The target is a resolvase/invertase-type recombinase catalytic domain-containing protein from Nocardia.

Target sequence: MSFYHFAPALGYLRADLSGIRQPWDEIRMRHLAPRLGYNLRKTIVFTAATTHRIERLLDQVDRHGAEAVFVPGRHHLDGQLEVLREHVGVVIDLDDELRAGRRPRAPRAERGLSGVWKWITG

Starting nanobody, numbered sequentially along the chain: EVQLVESGGRLVRTGGSLRLSCAASGSTFDIFLMGWFRQAPGKEREVVALISEDGTDTWHADFVKGRFTISRDNAKNTVYLQMNSLKPEDTAVYYCAAEVIRLGRDYWGQGTQVTVSS

Predicted starting complex, target first:
């Protein structure tokens, strides 16, 4: 394993909800994750036809030891944001992260990780 | 505020090449992601290529792979779309777009017309 101190994370999206924006959603998660101190291991992609989506996502969280899940928006989670948050602890909703803050946020000190970039966490 | 100004669109022959530019100005330090979209007459707007603010992450649509390349000059806050082997179906208005993290909104240019003749 890398001596990189970034915590493992997964991306998750429903392709039927992302639609033609799926490339935008995926690159957003891939780019944002290291800026928040996460190593985005993979993005899990399901559709409306996929059964037991949240249970299967939780299994992937466990298999990868993920400490966070990134989603394009909470609407991808079948209304089960709190279930996921209780299991993984950190859920990053990109729409909220990137659209939050009606004014610039002052940077704060990082623990020497990803501090080269502007952070966007509150 | 962020302003995006596209340039470089013109009439070219099939098989020709063209480079589009998108200059960003204003509060550009918080730009997170930029990209090129296009809209042909009677069609929905579609994503052509995306690039992160530092140029390390890129994406290109399958219909332009091998022909179009997105790039950026970080010193000038300018994103480029190099278009080679142009086809009539590439005829569209090409839009630059930017996602700005602190303002929580997307910005769009006015578009630049690319027309590819037979």
């Amino acid at each position: 394993m890398s001596f990189y101190h970034f915590a493992p994370a997964l991306g998750y999206l429903r392709a039927d909800l992302s639609g033609i924006r799926q490339p935008w959603d995926e690159i957003r998660m891939r780019h944002l994750a290291p800026r928040l101190g996460y190593n985005l291991r993979k993005t899990i992609v399901f559709t409306a036809a996929t059964t037991h989506r949240i249970e299967r996502l939780l299994d992937q969280v466990d298999r990868h030891g993920a400490e966070a899940v990134f989603v394009p928006g909470r609407h991808h989670l079948d209304g089960q944001l709190e279930v996921l948050r209780e299991h993984v602890g950190v859920v990053i909703d990109l729409d909220d992260e990137l659209r939050a803050g009606r004014r610039p946020r002052a940077p704060r000190a990082e623990r020497g990780l990803s501090g080269v970039w502007k952070w966007i966490t509150g | 505020e962020v302003q995006l100004v596209e340039s470089g669109g013109r009439l070219v022959r099939t098989g020709g090449s063209l480079r589009l530019s998108c200059a960003a100005s204003g509060s550009t330090f918080d730009i997170f992601l930029m990209g090129w979209f296009r809209q042909a007459p009677g069609k929905e707007r579609e994503v052509v290529a995306l690039i992160s603010e530092d140029g390390t992450d890129t994406w290109h649509a399958d219909f332009v792979k091998g022909r179009f390349t997105i790039s950026r000059d970080n010193a000038k806050n300018t994103v480029y779309l190099q278009m080679n082997s142009l086809k009539p179906e590439d005829t569209a208005v090409y839009y630059c777009a930017a996602e700005v993290i602190r303002l929580g909104r997307d910005y769009w240019g006015q578009g630049t017309q690319v027309t590819v003749s037979s």

All structures and binding outcomes described here are computed predictions, not measurements.

Problem: The first trial swaps D to N at position 57, in the binder's CDR2. What does removing this charge do?

Solution: The swap is predicted to strengthen binding. D57 lies against target I27 and hydrogen-bonds to target H31. N57 does the same and also packs against H31, although binder I101 loses contact with target L98. A neutral amide may sit more comfortably beside the nonpolar I27. This design becomes the template, the running best on which further swaps are made.

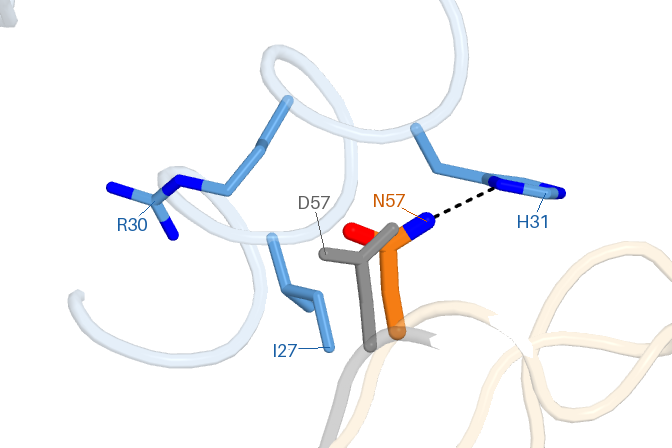
D to N at position 57, with the old side chain gray, the new one orange, and target I27, R30 and H31 blue. Throughout, dashed lines are the polar contacts of just the one model drawn; only those that persist from model to model count as bonds in the text.

Problem: How does L to F at position 33, in CDR1, fare?

Solution: It ranks worse, so L33 stays. Leucine rests on target W24 and I27. The ring also reaches target R28 and H31, but binder R102 loses target G101. Touching more residues need not mean fitting better, and the ring may be too bulky here.

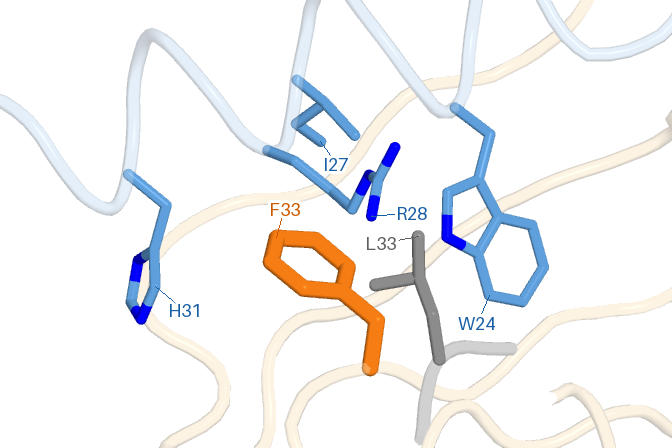
L to F at position 33, with target W24, I27, R28 and H31.

Problem: Does R to K at position 102, in CDR3, make a difference?

Solution: The ranking is essentially unchanged, and the template keeps R102. Either residue touches target G101 and forms a backbone-to-backbone hydrogen bond with target L98, a bond that needs no particular side chain.

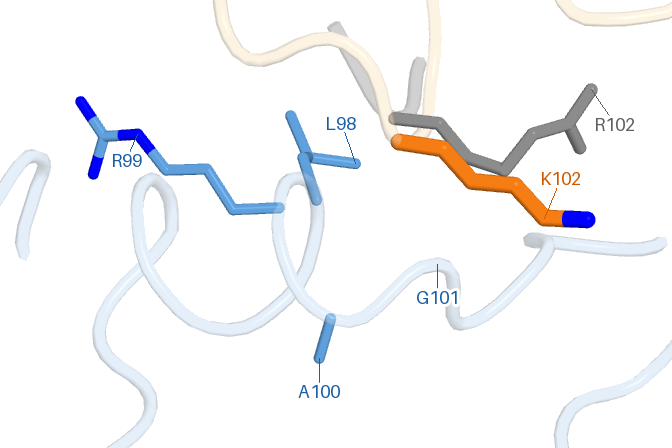
R to K at position 102, with target L98, R99, A100 and G101.

Problem: What follows from D to N at position 54, in CDR2?

Solution: The variant underperforms in silico and is dropped. D54 grazes target H31 and R35, while N54 grazes only H31. The binder shifts, and its R102 leaves target G101. The acid may offer a longer-range attraction to R35 that an amide cannot.

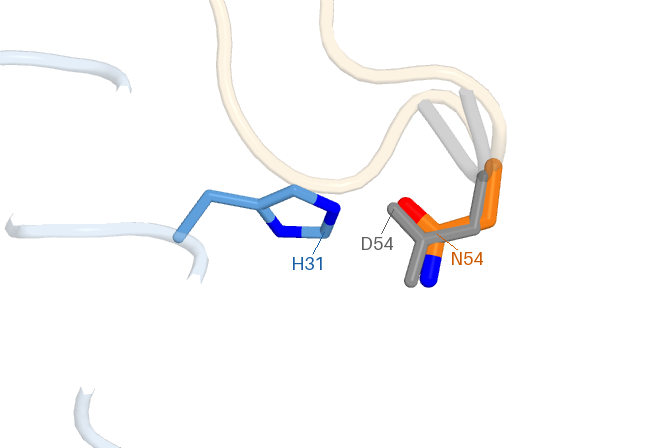
D to N at position 54, near target H31, with the old binder overlaid on the new pose.

Problem: What happens with L in place of an aromatic ring, in the CDR1 swap F to L at position 32?

Solution: Predicted binding weakens sharply, and F32 stays. Its ring spans target R28, H31, L32 and L98, whereas the leucine variant cannot be placed reliably on the target. A smaller side chain probably fails to bridge these residues.

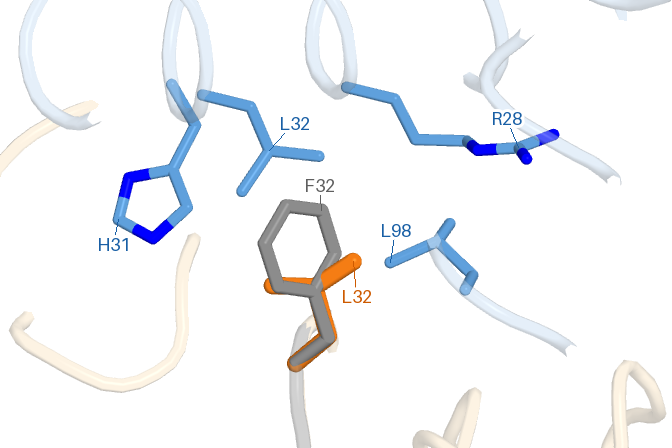
F to L at position 32, with target R28, H31, L32 and L98.

Problem: Where does S to R at position 52, in CDR2, leave the design?

Solution: It ranks far worse and is discarded. The small serine fits against target H31, and with arginine no dependable binding arrangement emerges. A long, positive side chain may be hard to house near target R30 and R35.

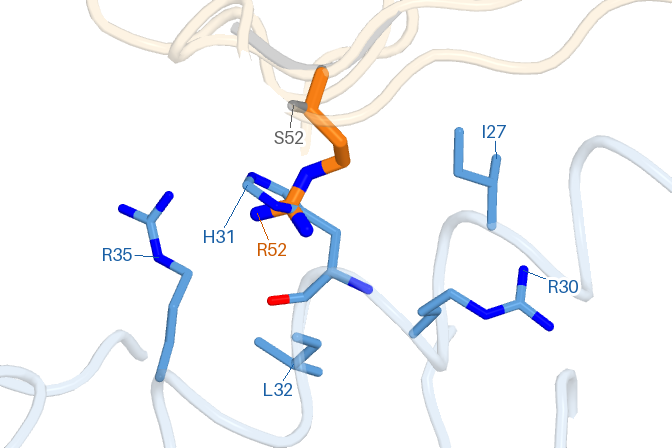
S to R at position 52, overlaid on the earlier design's pose, with target I27, R30, H31, L32 and R35.

Problem: What should we expect from M to T at position 34, in CDR1?

Solution: It outperforms the template in silico. Both residues only brush target W24, but the binder repositions and its R102 loses target G101. These contacts do not explain the gain, which might come from how threonine shapes the loop. The template now carries T34 and N57.

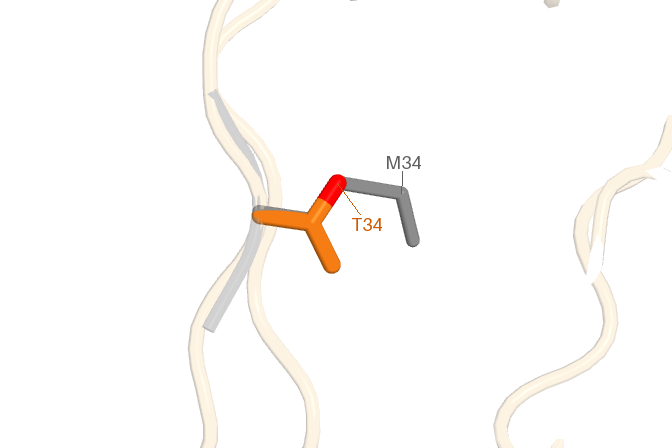
M to T at position 34, with the old binder overlaid on the new pose and no target residue close enough to draw.

Problem: How does the new template respond to L to Y at position 33, in CDR1?

Solution: The swap is predicted to weaken binding greatly, so L33 remains. Leucine's packing against target W24 and I27 gives way to a complex too uncertain to interpret. Together with the phenylalanine result, this suggests that aromatic bulk fits poorly here and that a hydroxyl adds to the cost.

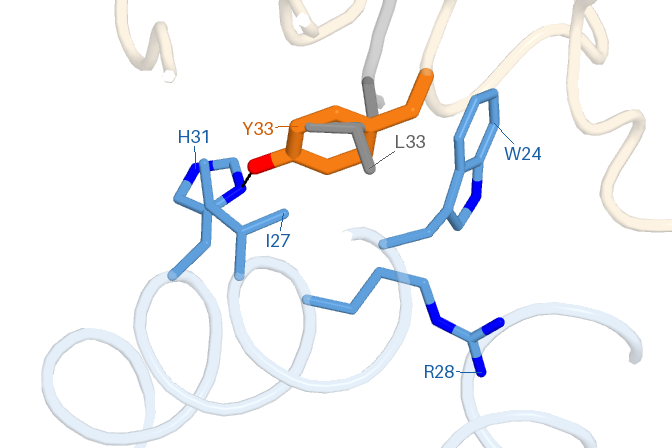
L to Y at position 33, with target W24, I27, R28 and H31.

Problem: What about tyrosine in CDR3, with I to Y at position 101?

Solution: It ranks about level with the template, which keeps I101. Tyrosine preserves isoleucine's contact with target L98 and extends to target R103 and P104. Binder R102 regains target G101 while binder F32 loses target L32, so the gains and the loss may cancel.

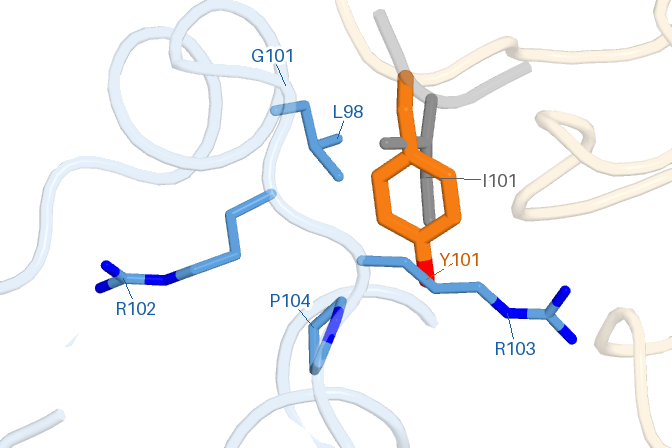
I to Y at position 101, with target L98, G101, R102, R103 and P104.

Problem: What comes of adding a side chain in CDR3, with G to Y at position 104?

Solution: The design ranks worse, and G104 is retained. Glycine has no consistent target contact in this template, while tyrosine leans on target R99. That added contact does not account for the decline; perhaps the loop needs glycine's backbone freedom.

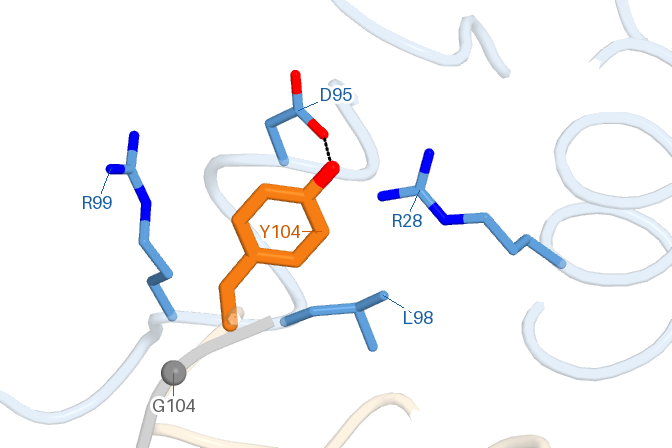
G to Y at position 104, with target R28, D95, L98 and R99 and the old binder overlaid on the new pose.

Problem: At the base of CDR3, what is the effect of A to M at position 97?

Solution: Binding is predicted to weaken, so A97 stays. Alanine scarcely reaches target W24. Methionine packs against it, and the binder moves. The longer side chain may push the partners out of their preferred alignment.

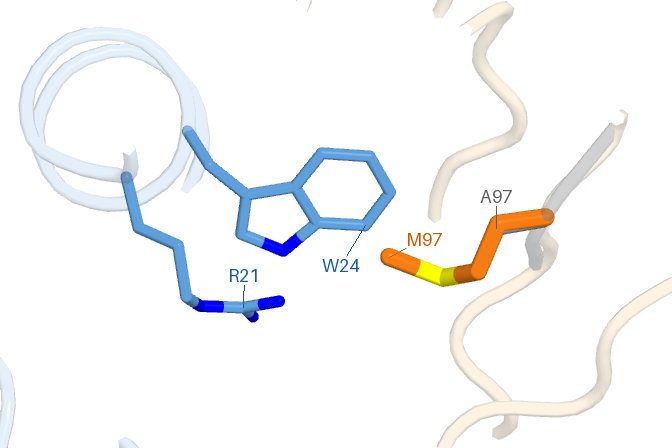
A to M at position 97, with target R21 and W24 and the old binder overlaid on the new pose.

Problem: How does G to Y at position 35, in CDR1, compare with the template?

Solution: It underperforms in silico and is set aside. Glycine's faint contact with target W24 becomes direct packing, but the pose changes. Binder F37 loses W24, binder F32 loses target L32, and binder N57 loses its hydrogen bond to target H31. The ring seems to gain its place by displacing established contacts.

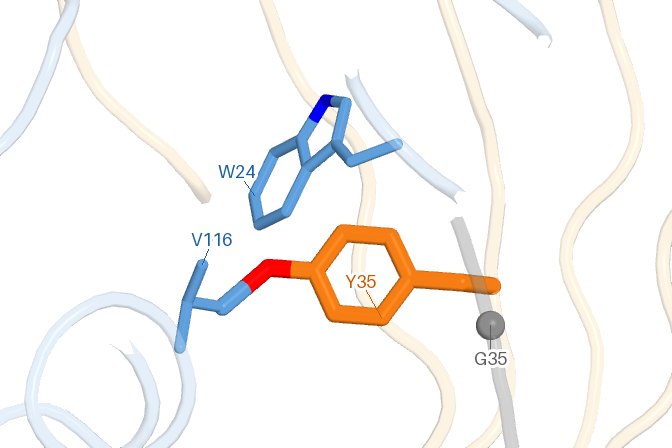
G to Y at position 35, with target W24 and V116.

Problem: Back in CDR2, what does S to M at position 52 do?

Solution: Predicted binding is about the same, and S52 is kept. Methionine adds target I27 to serine's contact with target H31. As the binder shifts, its L33 gains target R28 and its R102 gains target G101, but its E53 loses a hydrogen bond to H31 and its E99 stops packing against R28. Length alone therefore seems unlikely to explain the arginine result.

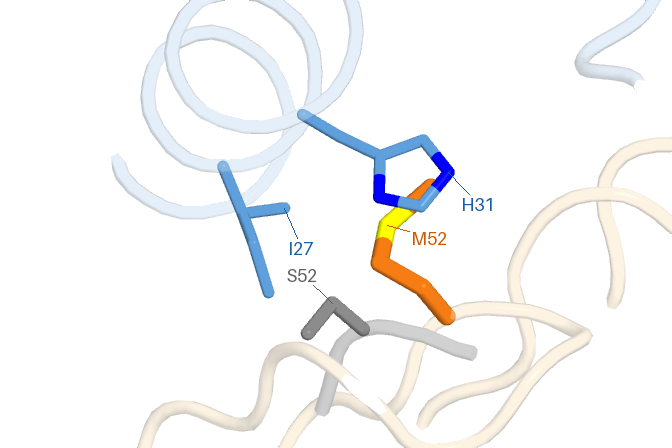
S to M at position 52, with target I27 and H31.

Problem: Does the length of an acid matter, as in E to D at position 53, in CDR2?

Solution: The shorter acid ranks better. Like E53, D53 hydrogen-bonds to target H31 and forms a salt bridge with target R35, though it gives up packing against H31. Aspartate may hold the same polar contacts with less flexibility to lose. D53 joins T34 and N57 in the template.

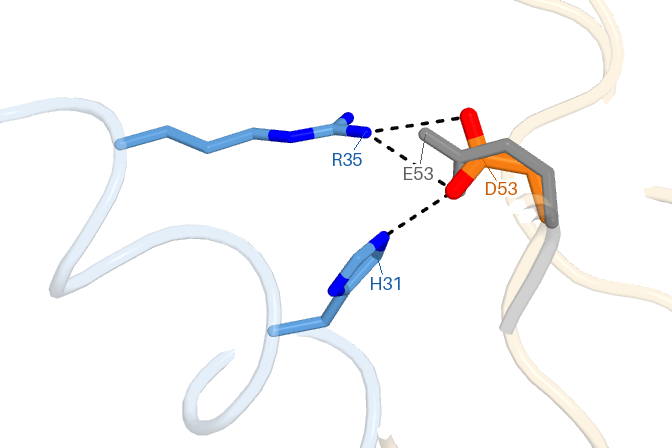
E to D at position 53, with target H31 and R35.

Problem: What if a CDR3 acid turns nonpolar, with D to L at position 106?

Solution: The variant ranks worse, so D106 stays. Aspartate lies at the fringe of target W24, R99 and W117, whereas leucine settles against W24. In the altered pose, binder E99 gains a hydrogen bond to W24 but loses its salt bridge with target R99, plausibly a poor exchange.

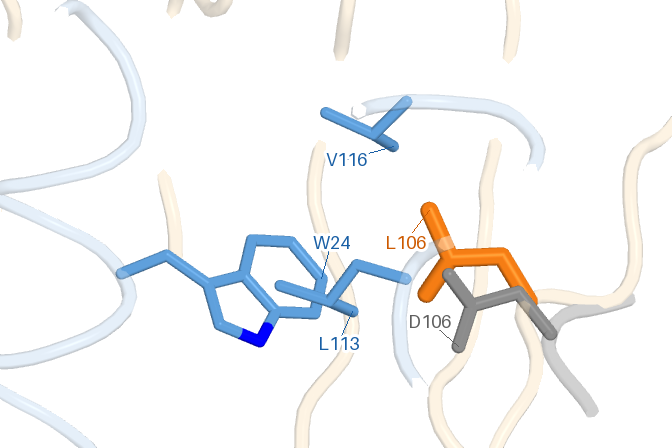
D to L at position 106, with target W24, L113 and V116 and the old binder overlaid on the new pose.

Problem: How does E to Q at position 99, also in CDR3, turn out?

Solution: It is predicted to weaken binding and is not adopted. E99 packs against target W24, R28 and L98 and forms salt bridges with target R28 and R99. Glutamine keeps only the W24 and L98 contacts, while the binder shifts and its I101 picks up target G101 and R103. Pairing with the arginines appears to outweigh any repulsion between E99 and nearby target D95.

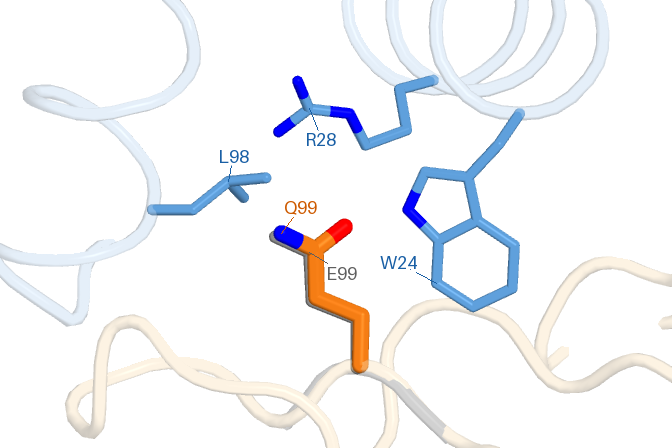
E to Q at position 99, with target W24, R28 and L98 and the old binder overlaid on the new pose.

Problem: What is the result of R to K at position 105, in CDR3?

Solution: The two perform alike in silico, and the template keeps R105. Arginine lies against target E110 and forms a salt bridge with it, while lysine merely skims target R99. That bridge apparently contributes little, perhaps because water competes for it.

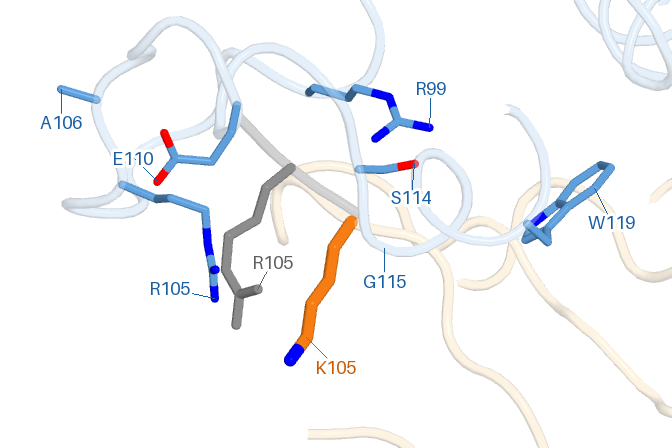
R to K at position 105, with target residues including R99, E110, S114 and W119.

Problem: How does S to Y at position 52, in CDR2, rank?

Solution: It ranks far worse, and S52 stays. Serine nestles against target H31, but the tyrosine variant has no trustworthy placement. The site seems to accept a flexible, neutral methionine, yet neither a rigid ring nor a long, charged arginine.

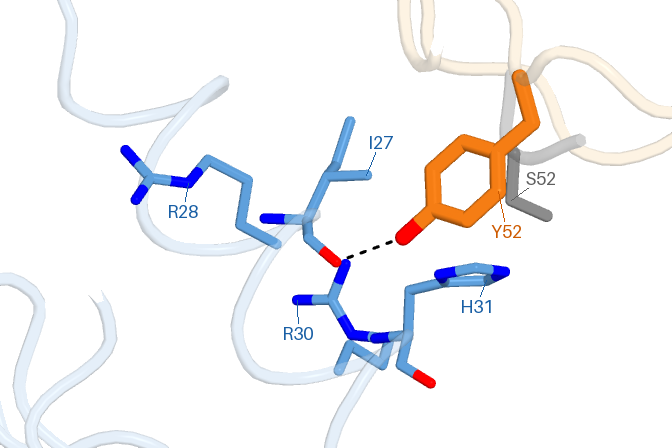
S to Y at position 52, with target I27, R28, R30 and H31.

The best design overall combines D to N at position 57, M to T at position 34 and E to D at position 53. It ranks far better than the starting nanobody, and its interface is predicted with moderate confidence.

Final sequence: EVQLVESGGRLVRTGGSLRLSCAASGSTFDIFLTGWFRQAPGKEREVVALISDDGTNTWHADFVKGRFTISRDNAKNTVYLQMNSLKPEDTAVYYCAAEVIRLGRDYWGQGTQVTVSS

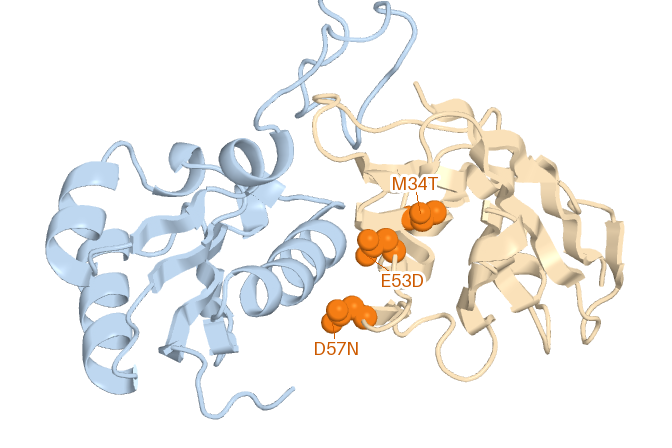
The whole final complex, with the target pale blue, the binder pale orange and the side chains that differ from the start as orange spheres.

What, then, does this target want? The predictions favor a close nonpolar fit along its helical surface from P23 to L32. Binder position 32 does best with the phenylalanine ring, which links target R28, H31 and L32 to L98, while position 33 prefers leucine against target W24 and I27. Binder F37, L50 and W59 complete the cover over target P23, W24 and I27, and binder W108 meets target L113, though no trial tests these positions.

Around that core, the predictions favor acids facing the target's arginines: binder E99 with R28 and R99, and the short D53 with R35. Binder D54 and D106 are also worth keeping despite their light contacts. Beside target H31, binder position 57 prefers a neutral amide, and position 52 takes serine or methionine. Threonine is favored at position 34, probably for an indirect reason, while positions 101, 102 and 105 tolerate the swaps tried.

On the binder, the predictions argue against aromatic rings at position 33, arginine or tyrosine at 52, added bulk at G35, A97 or G104, and loss of the charge at 99. Several of these swaps add a contact and still rank worse, so a new contact is best judged by what it does to the rest of the interface.